# A nanobody against bacterial D-tyrosyl-tRNA(Tyr) deacylase

The target was D-tyrosyl-tRNA(Tyr) deacylase from bacteria.

Target sequence: MISHVVMWKLKNISEGDEVVRRLKNLEGKIPGLISIEAGADTNRSDAAWDVVLISTHESKDALDSYQVHPDHMEVKKFIGSVAAERAVVDFSGS

Starting nanobody, numbered sequentially along the chain: QVQLVESGGGLVQAGGSLRLSCAASGSSVSLYNIGWYRQAPGKQRELVAAIFTSGGTKYADSVKGRFTLSRDNAKNTVYLQMNSLKPEDTAVYYCNVVENLLYWGQGTQVTVSS

Structure prediction before any mutation:
């Protein structure tokens, strides 16, 4: 099981809710995607990023398939148009 | 930290072949999922093919059976072999890390004449 954690800084933080909505809409649509959670940062600390995705995948192969799945590719296209920076950590839970 | 540079484009007649190169520097190409994308005039950029760190590959339906990805770790390069080219394959081709779509290189132009 692979945990996939992504954070973005947005060009305009007003786009955060739409990013979250599009990410959440992937739930149940991609084989091998176990869970998906997304949220816009609410505390706004000095070190804060703007949006987070936390997803879990059955395997490395499932994560690879997720990265190129047509539904996910549409979300990535939108995020690419509104994001300034991206950071990611992928790890095994056990 | 990986930097990717596309090359190998050109003008070719329909039915011909080209091999595009995605040369990596700053890190080993084998550590990244690498995708080839294309953008025809007036169209949005689309994923054409991807090669994963596992060596697994995926292709868009429009190019299956005609395009082949490979990775040469000794040359730190991913190749896209394009066979049986059609005029509709005319586009600027880009390679990038699949997960990061924020930054793009200059690309390499492929023009297929009929």
């Amino acid at each position: 099981m692979i945990s996939h954690v992504v954070m973005w800084k947005l060009k305009n933080i007003s786009e955060g809710d739409e990013v979250v909505r599009r990410l959440k809409n992937l739930e149940g649509k991609i084989p091998g995607l176990i869970s998906i959670e997304a949220g816009a940062d609410t505390n706004r600390s000095d070190a804060a990023w703007d949006v987070v995705l936390i997803s879990t995948h059955e395997s490395k192969d499932a994560l690879d398939s997720y990265q190129v799945h047509p539904d996910h590719m549409e979300v990535k296209k939108f995020i690419g148009s509104v994001a300034a920076e991206r950071a990611v950590v992928d790890f095994s839970g056990s | 930290q990986v930097q990717l540079v596309e090359s190998g484009g050109g003008l070719v007649q329909a039915g011909g072949s080209l091999r595009l190169s995605c040369a990596a520097s700053g890190s080993s190409v084998s550590l990244y999922n690498i995708g080839w994308y294309r953008q025809a005039p007036g169209k949005q950029r689309e994923l054409v093919a991807a090669i994963f760190t596992s060596g697994g590959t995926k292709y868009a339906d429009s190019v299956k059976g005609r395009f082949t990805l490979s990775r040469d770790n000794a040359k730190n390069t991913v190749y896209l072999q394009m066979n049986s080219l059609k005029p509709e394959d005319t586009a600027v081709y880009y390679c990038n890390v699949v997960e990061n779509l924020l930054y793009w290189g200059q690309g390499t132009q492929v023009t297929v004449s009929s």

All the structures and binding effects described here were computed; none was measured.

## The CDR3 and CDR2 loops

We began with E99Q, in the binder's CDR3. This edit presumably made the binder inferior to the reference, meaning the best design so far, which here was the starting sequence. Glutamine keeps the shape of glutamate while dropping its negative charge. Neither design could be placed on the target with confidence, so we had no contact to blame.

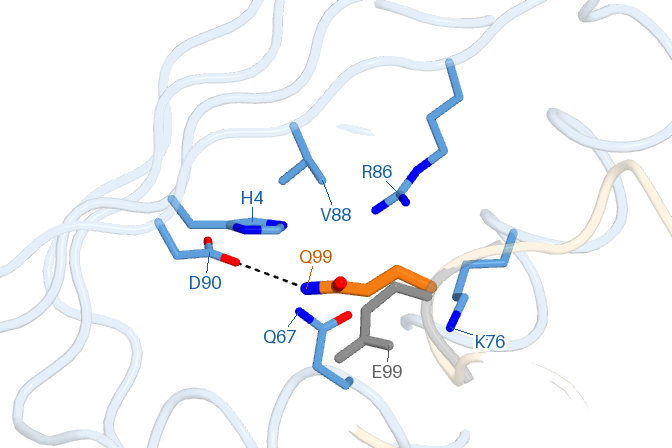
E99Q is shown near target Q67, K76 and R86, with the old side chain in gray, the new one in orange and target residues in blue, as in all the close-ups. These views use one predicted model apiece and draw its polar contacts as dashes; the description keeps to bonds found in a majority of the models.

The binder bearing L101V, also in CDR3, was predicted to engage the target about as tightly as the reference did. Valine is still hydrophobic, but it is shorter and branches closer to the backbone. The binding mode remained uncertain, and we kept the leucine.

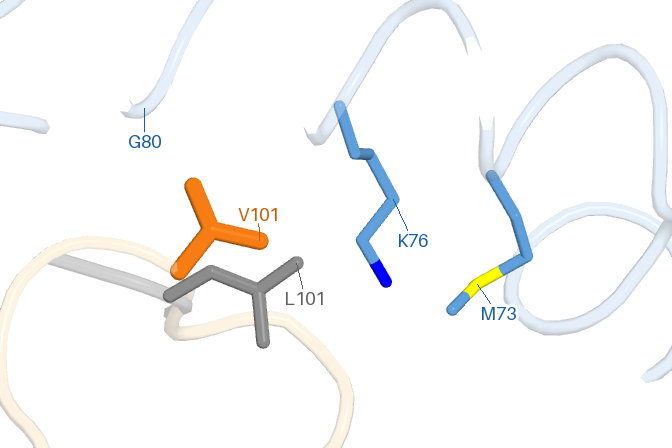
L101V is shown with target M73, K76 and G80.

When we put F52L/S54Y into CDR2, predicted affinity fell. The pair removed an aromatic ring at one position and added one two residues along. With both edits made together, and no reliable model of either complex, we could not assign the loss to one of them.

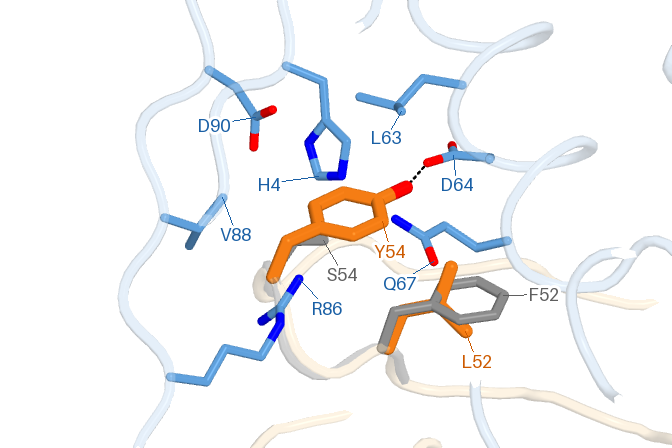
F52L/S54Y is shown near target L63, D64, Q67 and R86, with the old binder laid onto the new pose.

With the reference as the baseline, T53E lowered computed affinity. It replaced a small, neutral CDR2 residue with a longer, acidic one. Whether the charge or the size mattered was unclear, because the binder still had no well-defined position on the target.

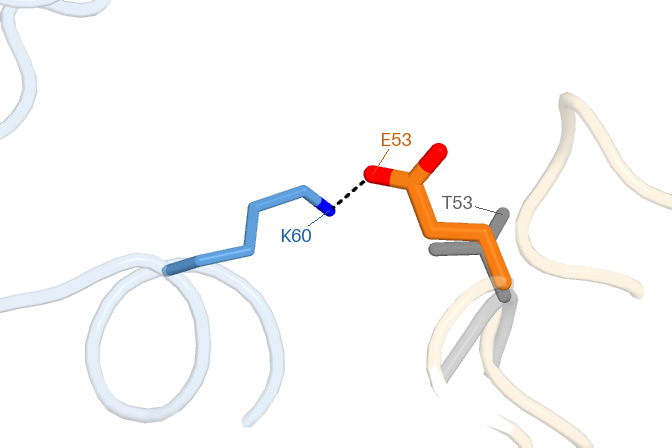
T53E is shown with target K60.

Next door, S54I presumably left the binder inferior to the reference. Isoleucine put a branched hydrocarbon where serine had offered a small hydroxyl group. Again, there were no dependable contacts to explain the result.

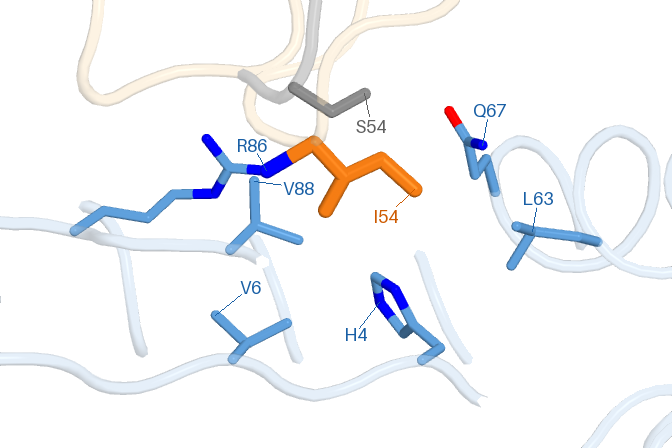
S54I is shown near target L63, Q67 and R86, with the old binder laid onto the new pose.

The binder carrying F52L/E99A was expected to hold the target less tightly than the reference did. These edits trimmed a side chain in each loop, taking the ring from CDR2 and the carboxylate from CDR3. F52L had now appeared in two weaker variants, though never alone, and the docking was still too uncertain to tell us more.

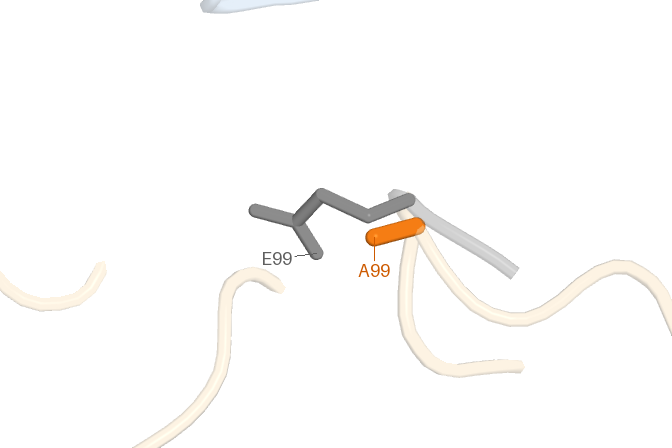
E99A is shown with the old binder laid onto the new pose, and no target residue is close enough to be drawn.

When we introduced S54D/L101I, modelled affinity dropped. The first edit added a negative charge to CDR2, and the second moved the branch point of a hydrophobic CDR3 side chain. Since valine had been tolerated at 101, you might suspect the aspartate, but neither edit was tested separately and the complex remained unresolved.

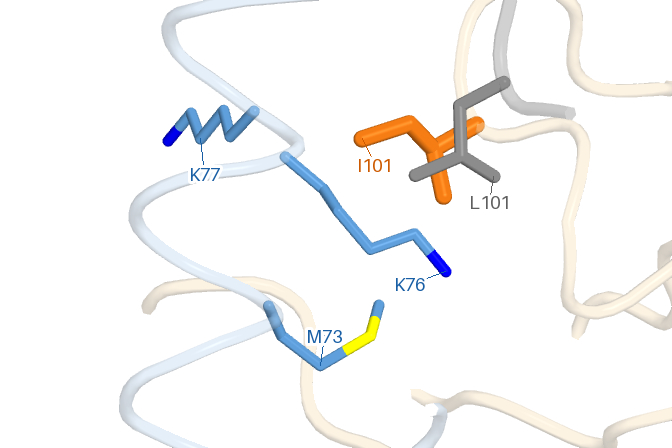
L101I is shown with target M73, K76 and K77.

## CDR3 positions 99 and 102

Measured against the reference in the calculations, L102K lowered predicted affinity. Lysine is long and flexible, and it ends in a positive charge that is costly to bury without a partner. That was one possible reason, although no trustworthy placement was available to check it against.

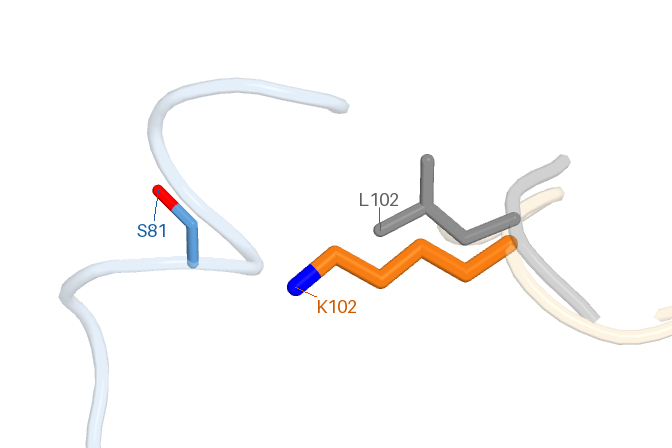
L102K is shown with target S81, with the old binder laid onto the new pose.

E99P presumably made the binder a poorer partner for the target than the reference. Proline both removes the charge and restricts the backbone. Glutamine and proline had now each fared worse than glutamate, as had alanine within a pair, which suggested some value in the acid, though we could not yet see a contact for it. The starting sequence remained the reference.

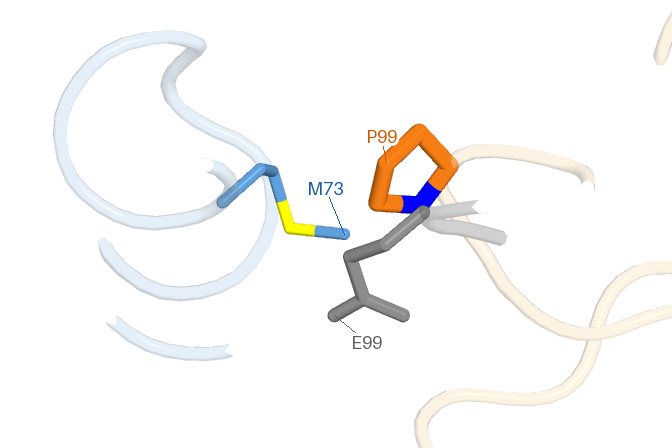
E99P is shown with target M73, with the old binder laid onto the new pose.

The binder bearing L102M was predicted to engage the target more tightly than the reference did. With leucine the binding mode had been uncertain; with methionine we had an interface to read. M102 lay against target G80, A83 and E85, where a helix gives way to a short loop and then a strand.

Glycine and alanine leave room for a side chain to come close to the target's backbone, and an unbranched, flexible methionine plausibly followed that surface better than leucine could. Lysine is unbranched too, and it had fared worse, so the site appeared to want flexibility without charge. We carried L102M forward as the new reference.

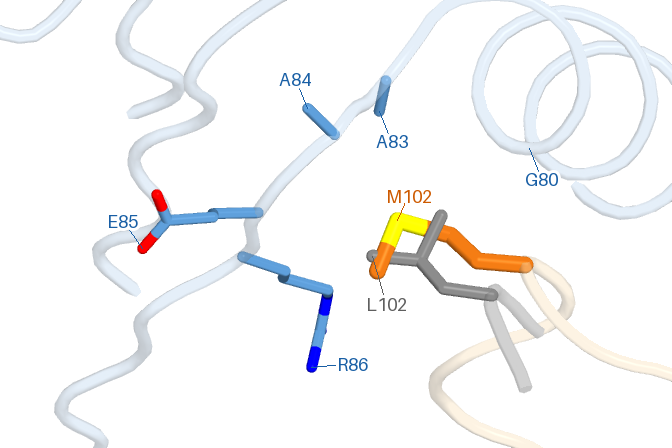
L102M is shown with target G80, A83, A84, E85 and R86.

## Binder residues facing the target's helices

When we added S54R/V98L, one edit in CDR2 and one in CDR3, predicted affinity rose sharply. Binder S54 had made no lasting contact with the target. R54 rested against target K60 and formed salt bridges with D61 and D64. Those two aspartates sit about one helical turn apart, so a long side chain with a broad, positive tip can reach both. At position 98, leucine did what valine had done, touching target Q67 and V68 while its backbone hydrogen-bonded to K76.

The rest of the interface adjusted as well. Binder E99 gained a salt bridge with target R86, though it also came near the like charge of D90. Binder L101 picked up target K77, and binder K58 lost a hydrogen bond to target S65. The new contacts pointed toward the arginine, but this pair alone could not divide the credit. Both edits joined L102M in the reference.

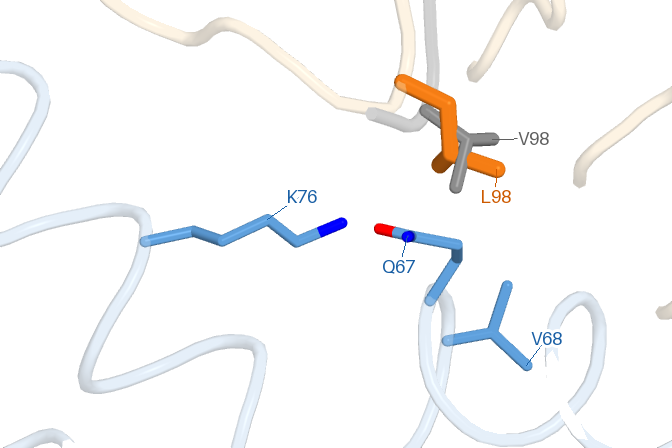
V98L is shown with target Q67, V68 and K76.

Relative to this reference, R54G lowered computed affinity by a wide margin. With the side chain gone, position 54 lost its contact with target K60 and its salt bridges to D61 and D64. The hydrogen bond from binder K58 to target S65 returned, but evidently did not make up the difference. Glycine also loosens a backbone, so the loss could have reflected a floppier loop as well as the missing charge.

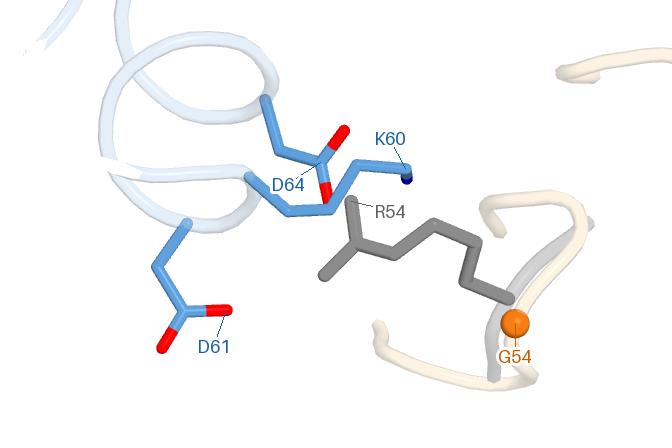
R54G is shown with target K60, D61 and D64.

In CDR3, L101D presumably made the binder far inferior to the reference. Leucine had lain against target K76 and K77, whereas aspartate touched only K76. An acid beside two lysines may sound attractive, but no salt bridge appeared. Much of a lysine side chain is hydrocarbon, and the likely role of L101 was to cover that nonpolar surface, which would also fit the earlier tolerance of valine.

Elsewhere, binder R45 lost its backbone hydrogen bond to target K77, and binder N100 came away from target R86. New hydrogen bonds, from binder Y37 to target K76 and from binder Y103 to the backbone of target A84, did not compensate. We kept L101.

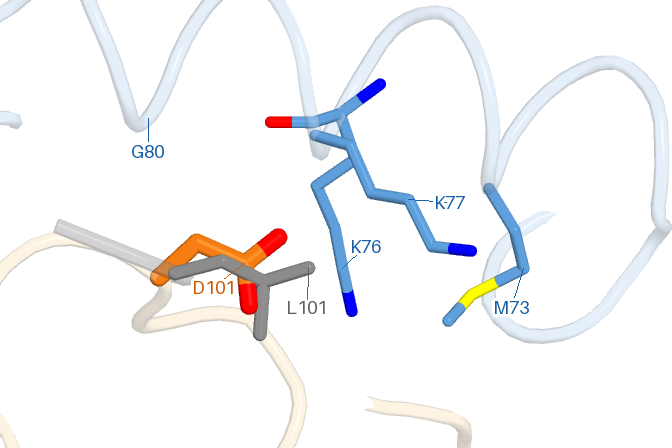
L101D is shown with target M73, K76, K77 and G80.

The binder bearing R54S was predicted to engage the target much less tightly than the reference did. Serine kept none of the contacts with target K60, D61 and D64, and binder L101 also slipped off target K77. This variant restored the original residue at 54 while keeping L98, so it isolated the arginine's contribution. The computed benefit of S54R/V98L depended heavily on R54, and extra flexibility from glycine was not needed to explain the loss with R54G.

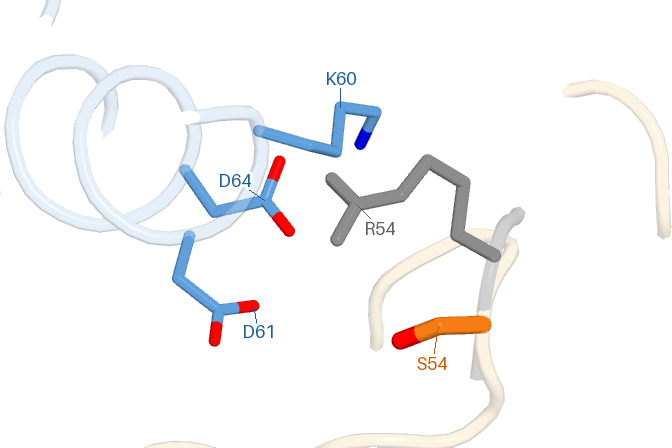
R54S is shown with target K60, D61 and D64.

## The surfaces around target V68 and R86

When we put K58F into CDR2, predicted affinity rose. Both the lysine and the phenylalanine sat against target V68, so the partner stayed the same while the chemistry changed. A neutral aromatic ring is probably a better cover for a valine than a flexible chain with a charged end.

There were shifts elsewhere. Binder L98 lost contact with target V68, and binder E99 lost a backbone hydrogen bond to target R86. E99 also moved away from target D90, which may have relieved some repulsion. K58F went into the reference, alongside S54R, V98L and L102M.

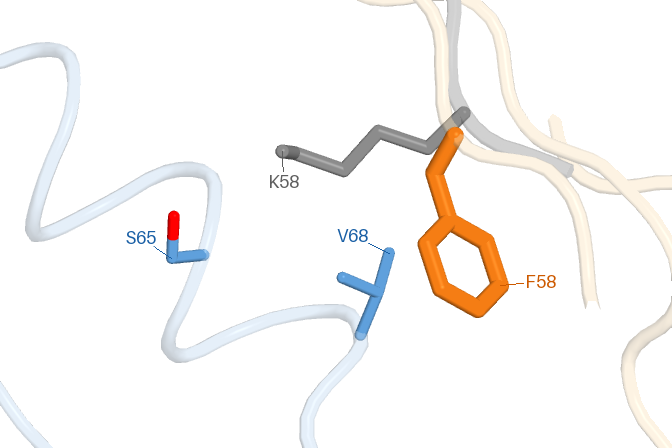
K58F is shown with target S65 and V68.

Against that baseline, L98P/N100R in CDR3 lowered modelled affinity steeply. In the reference, the backbone of binder L98 hydrogen-bonded to target K76, and binder N100 leaned on target R86. The variant could no longer be placed with confidence. Proline may have bent the loop away from the shape that hydrogen bond required, and the new arginine may have been repelled by R86. Either was plausible, and the pair did not distinguish them.

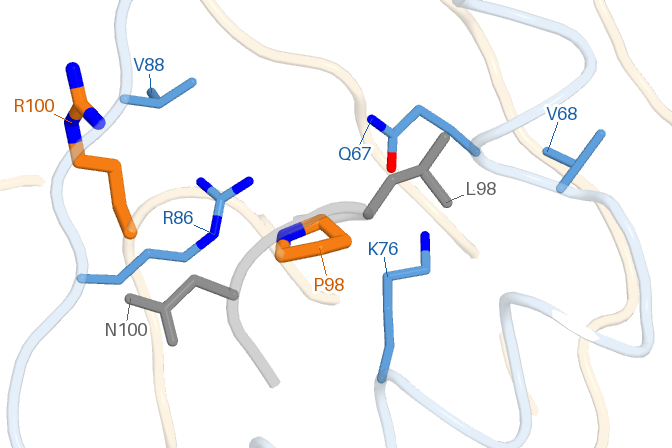
L98P/N100R is shown with target Q67, V68, K76 and R86, with the variant laid onto the earlier design's pose.

R54F presumably made the binder much weaker than the reference. By this stage the arginine was hydrogen-bonding to the backbone of target K60, as well as resting on that residue and pairing with D61 and D64. Phenylalanine merely touched D64, and although binder L98 regained target V68, that was little help.

So bulk was no substitute here. Glycine, serine and phenylalanine had all fallen far short of arginine, and the earlier variants with isoleucine, tyrosine or aspartate had brought no gain. The simplest inference was that this acidic patch called for a positive charge with enough reach.

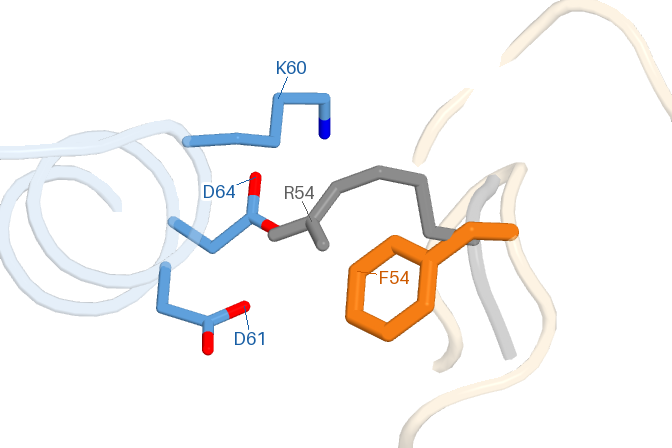
R54F is shown with target K60, D61 and D64.

The binder bearing F52Y was expected to engage the target far less tightly than the reference did. This CDR2 phenylalanine had packed against target D64 and V68, and adding a single hydroxyl left the complex without a convincing binding mode. Perhaps the ring sat too snugly to accept another atom, or the hydroxyl would have been buried without a partner. With no reliable structure for the variant, both remained guesses.

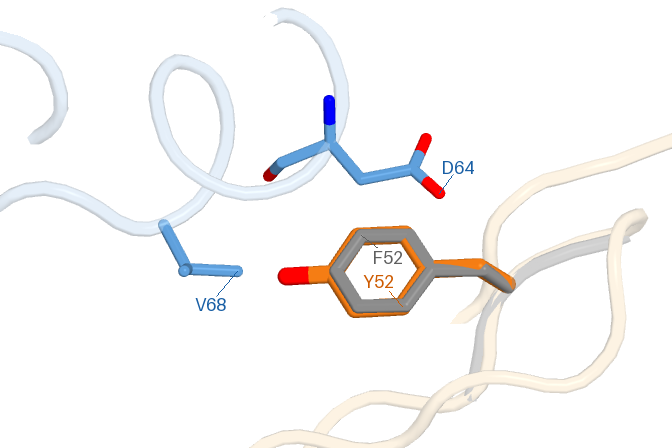
F52Y is shown with target D64 and V68, with the variant laid onto the earlier design's pose.

When we introduced S28P/N100D, predicted affinity held about steady. Position 28, in CDR1, made no persistent target contact as either serine or proline. In CDR3, D100 lay against target R86 just as N100 had, without forming a salt bridge, while binder L98 gained contacts with target Q67 and V68. As with L101D, placing an acid beside a basic residue did not ensure an ion pair. We left the reference unchanged.

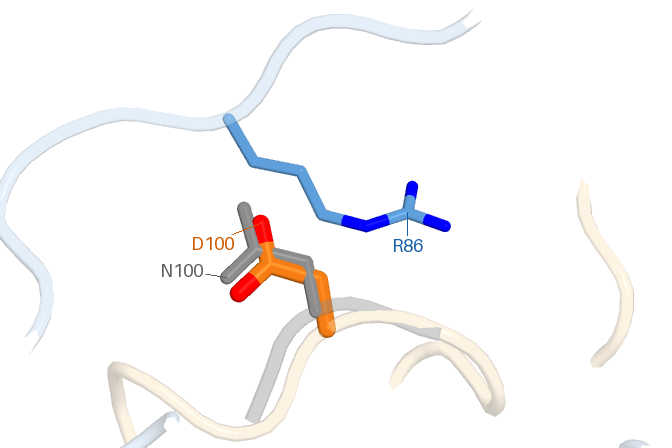
N100D is shown with target R86.

## What this target wants from a binder

The best design overall was S54R/K58F/V98L/L102M. It was predicted to bind far better than the starting nanobody, with a modelled interface of moderate confidence.

Final sequence: QVQLVESGGGLVQAGGSLRLSCAASGSSVSLYNIGWYRQAPGKQRELVAAIFTRGGTFYADSVKGRFTLSRDNAKNTVYLQMNSLKPEDTAVYYCNVLENLMYWGQGTQVTVSS

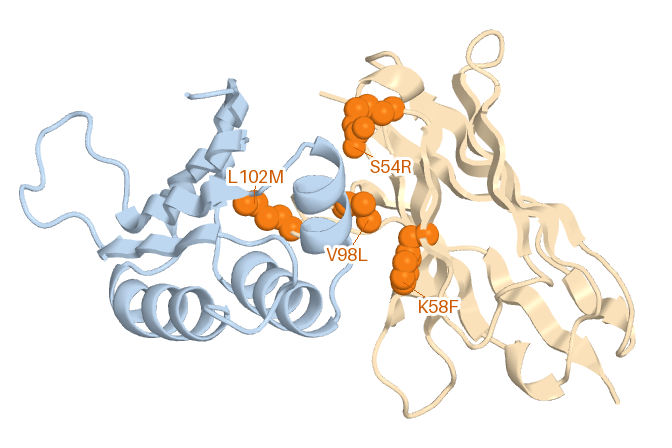
The whole final complex is shown with the target in pale blue, the binder in pale orange and the side chains that differ from the start as orange spheres.

In CDR2, the predictions favored arginine at binder position 54, reaching target D61 and D64 and the backbone of K60. Beside it they favored nonpolar rings, with F52 against target D64 and V68, and F58 on V68. The framework extended this surface, with binder L47 on target V68 and M73, binder Y37 on M73, and a backbone hydrogen bond between binder R45 and target K77, though none of those positions was varied.

In CDR3, they favored a flexible, uncharged methionine at 102, lying along target G80 and A83 through R86, and a hydrophobic residue at 101 against target K76 and K77. Binder L98 supplied a backbone hydrogen bond to target K76, with no separate evidence that leucine beat valine. Binder E99, which finished against target Q67, was preferred to its replacements, although those comparisons came before the binding mode was clear. Position 100 met target R86 as either asparagine or aspartate.

The predictions argued most strongly against giving up the arginine at 54, adding a hydroxyl at 52, putting an acid at 101, or combining proline at 98 with arginine at 100. On less certain structural grounds, they also disfavored glutamate at 53 and lysine at 102. Overall, they favored a positive charge placed where it could pair with the target's two aspartates, and closely fitting nonpolar side chains at positions 52, 58, 101 and 102.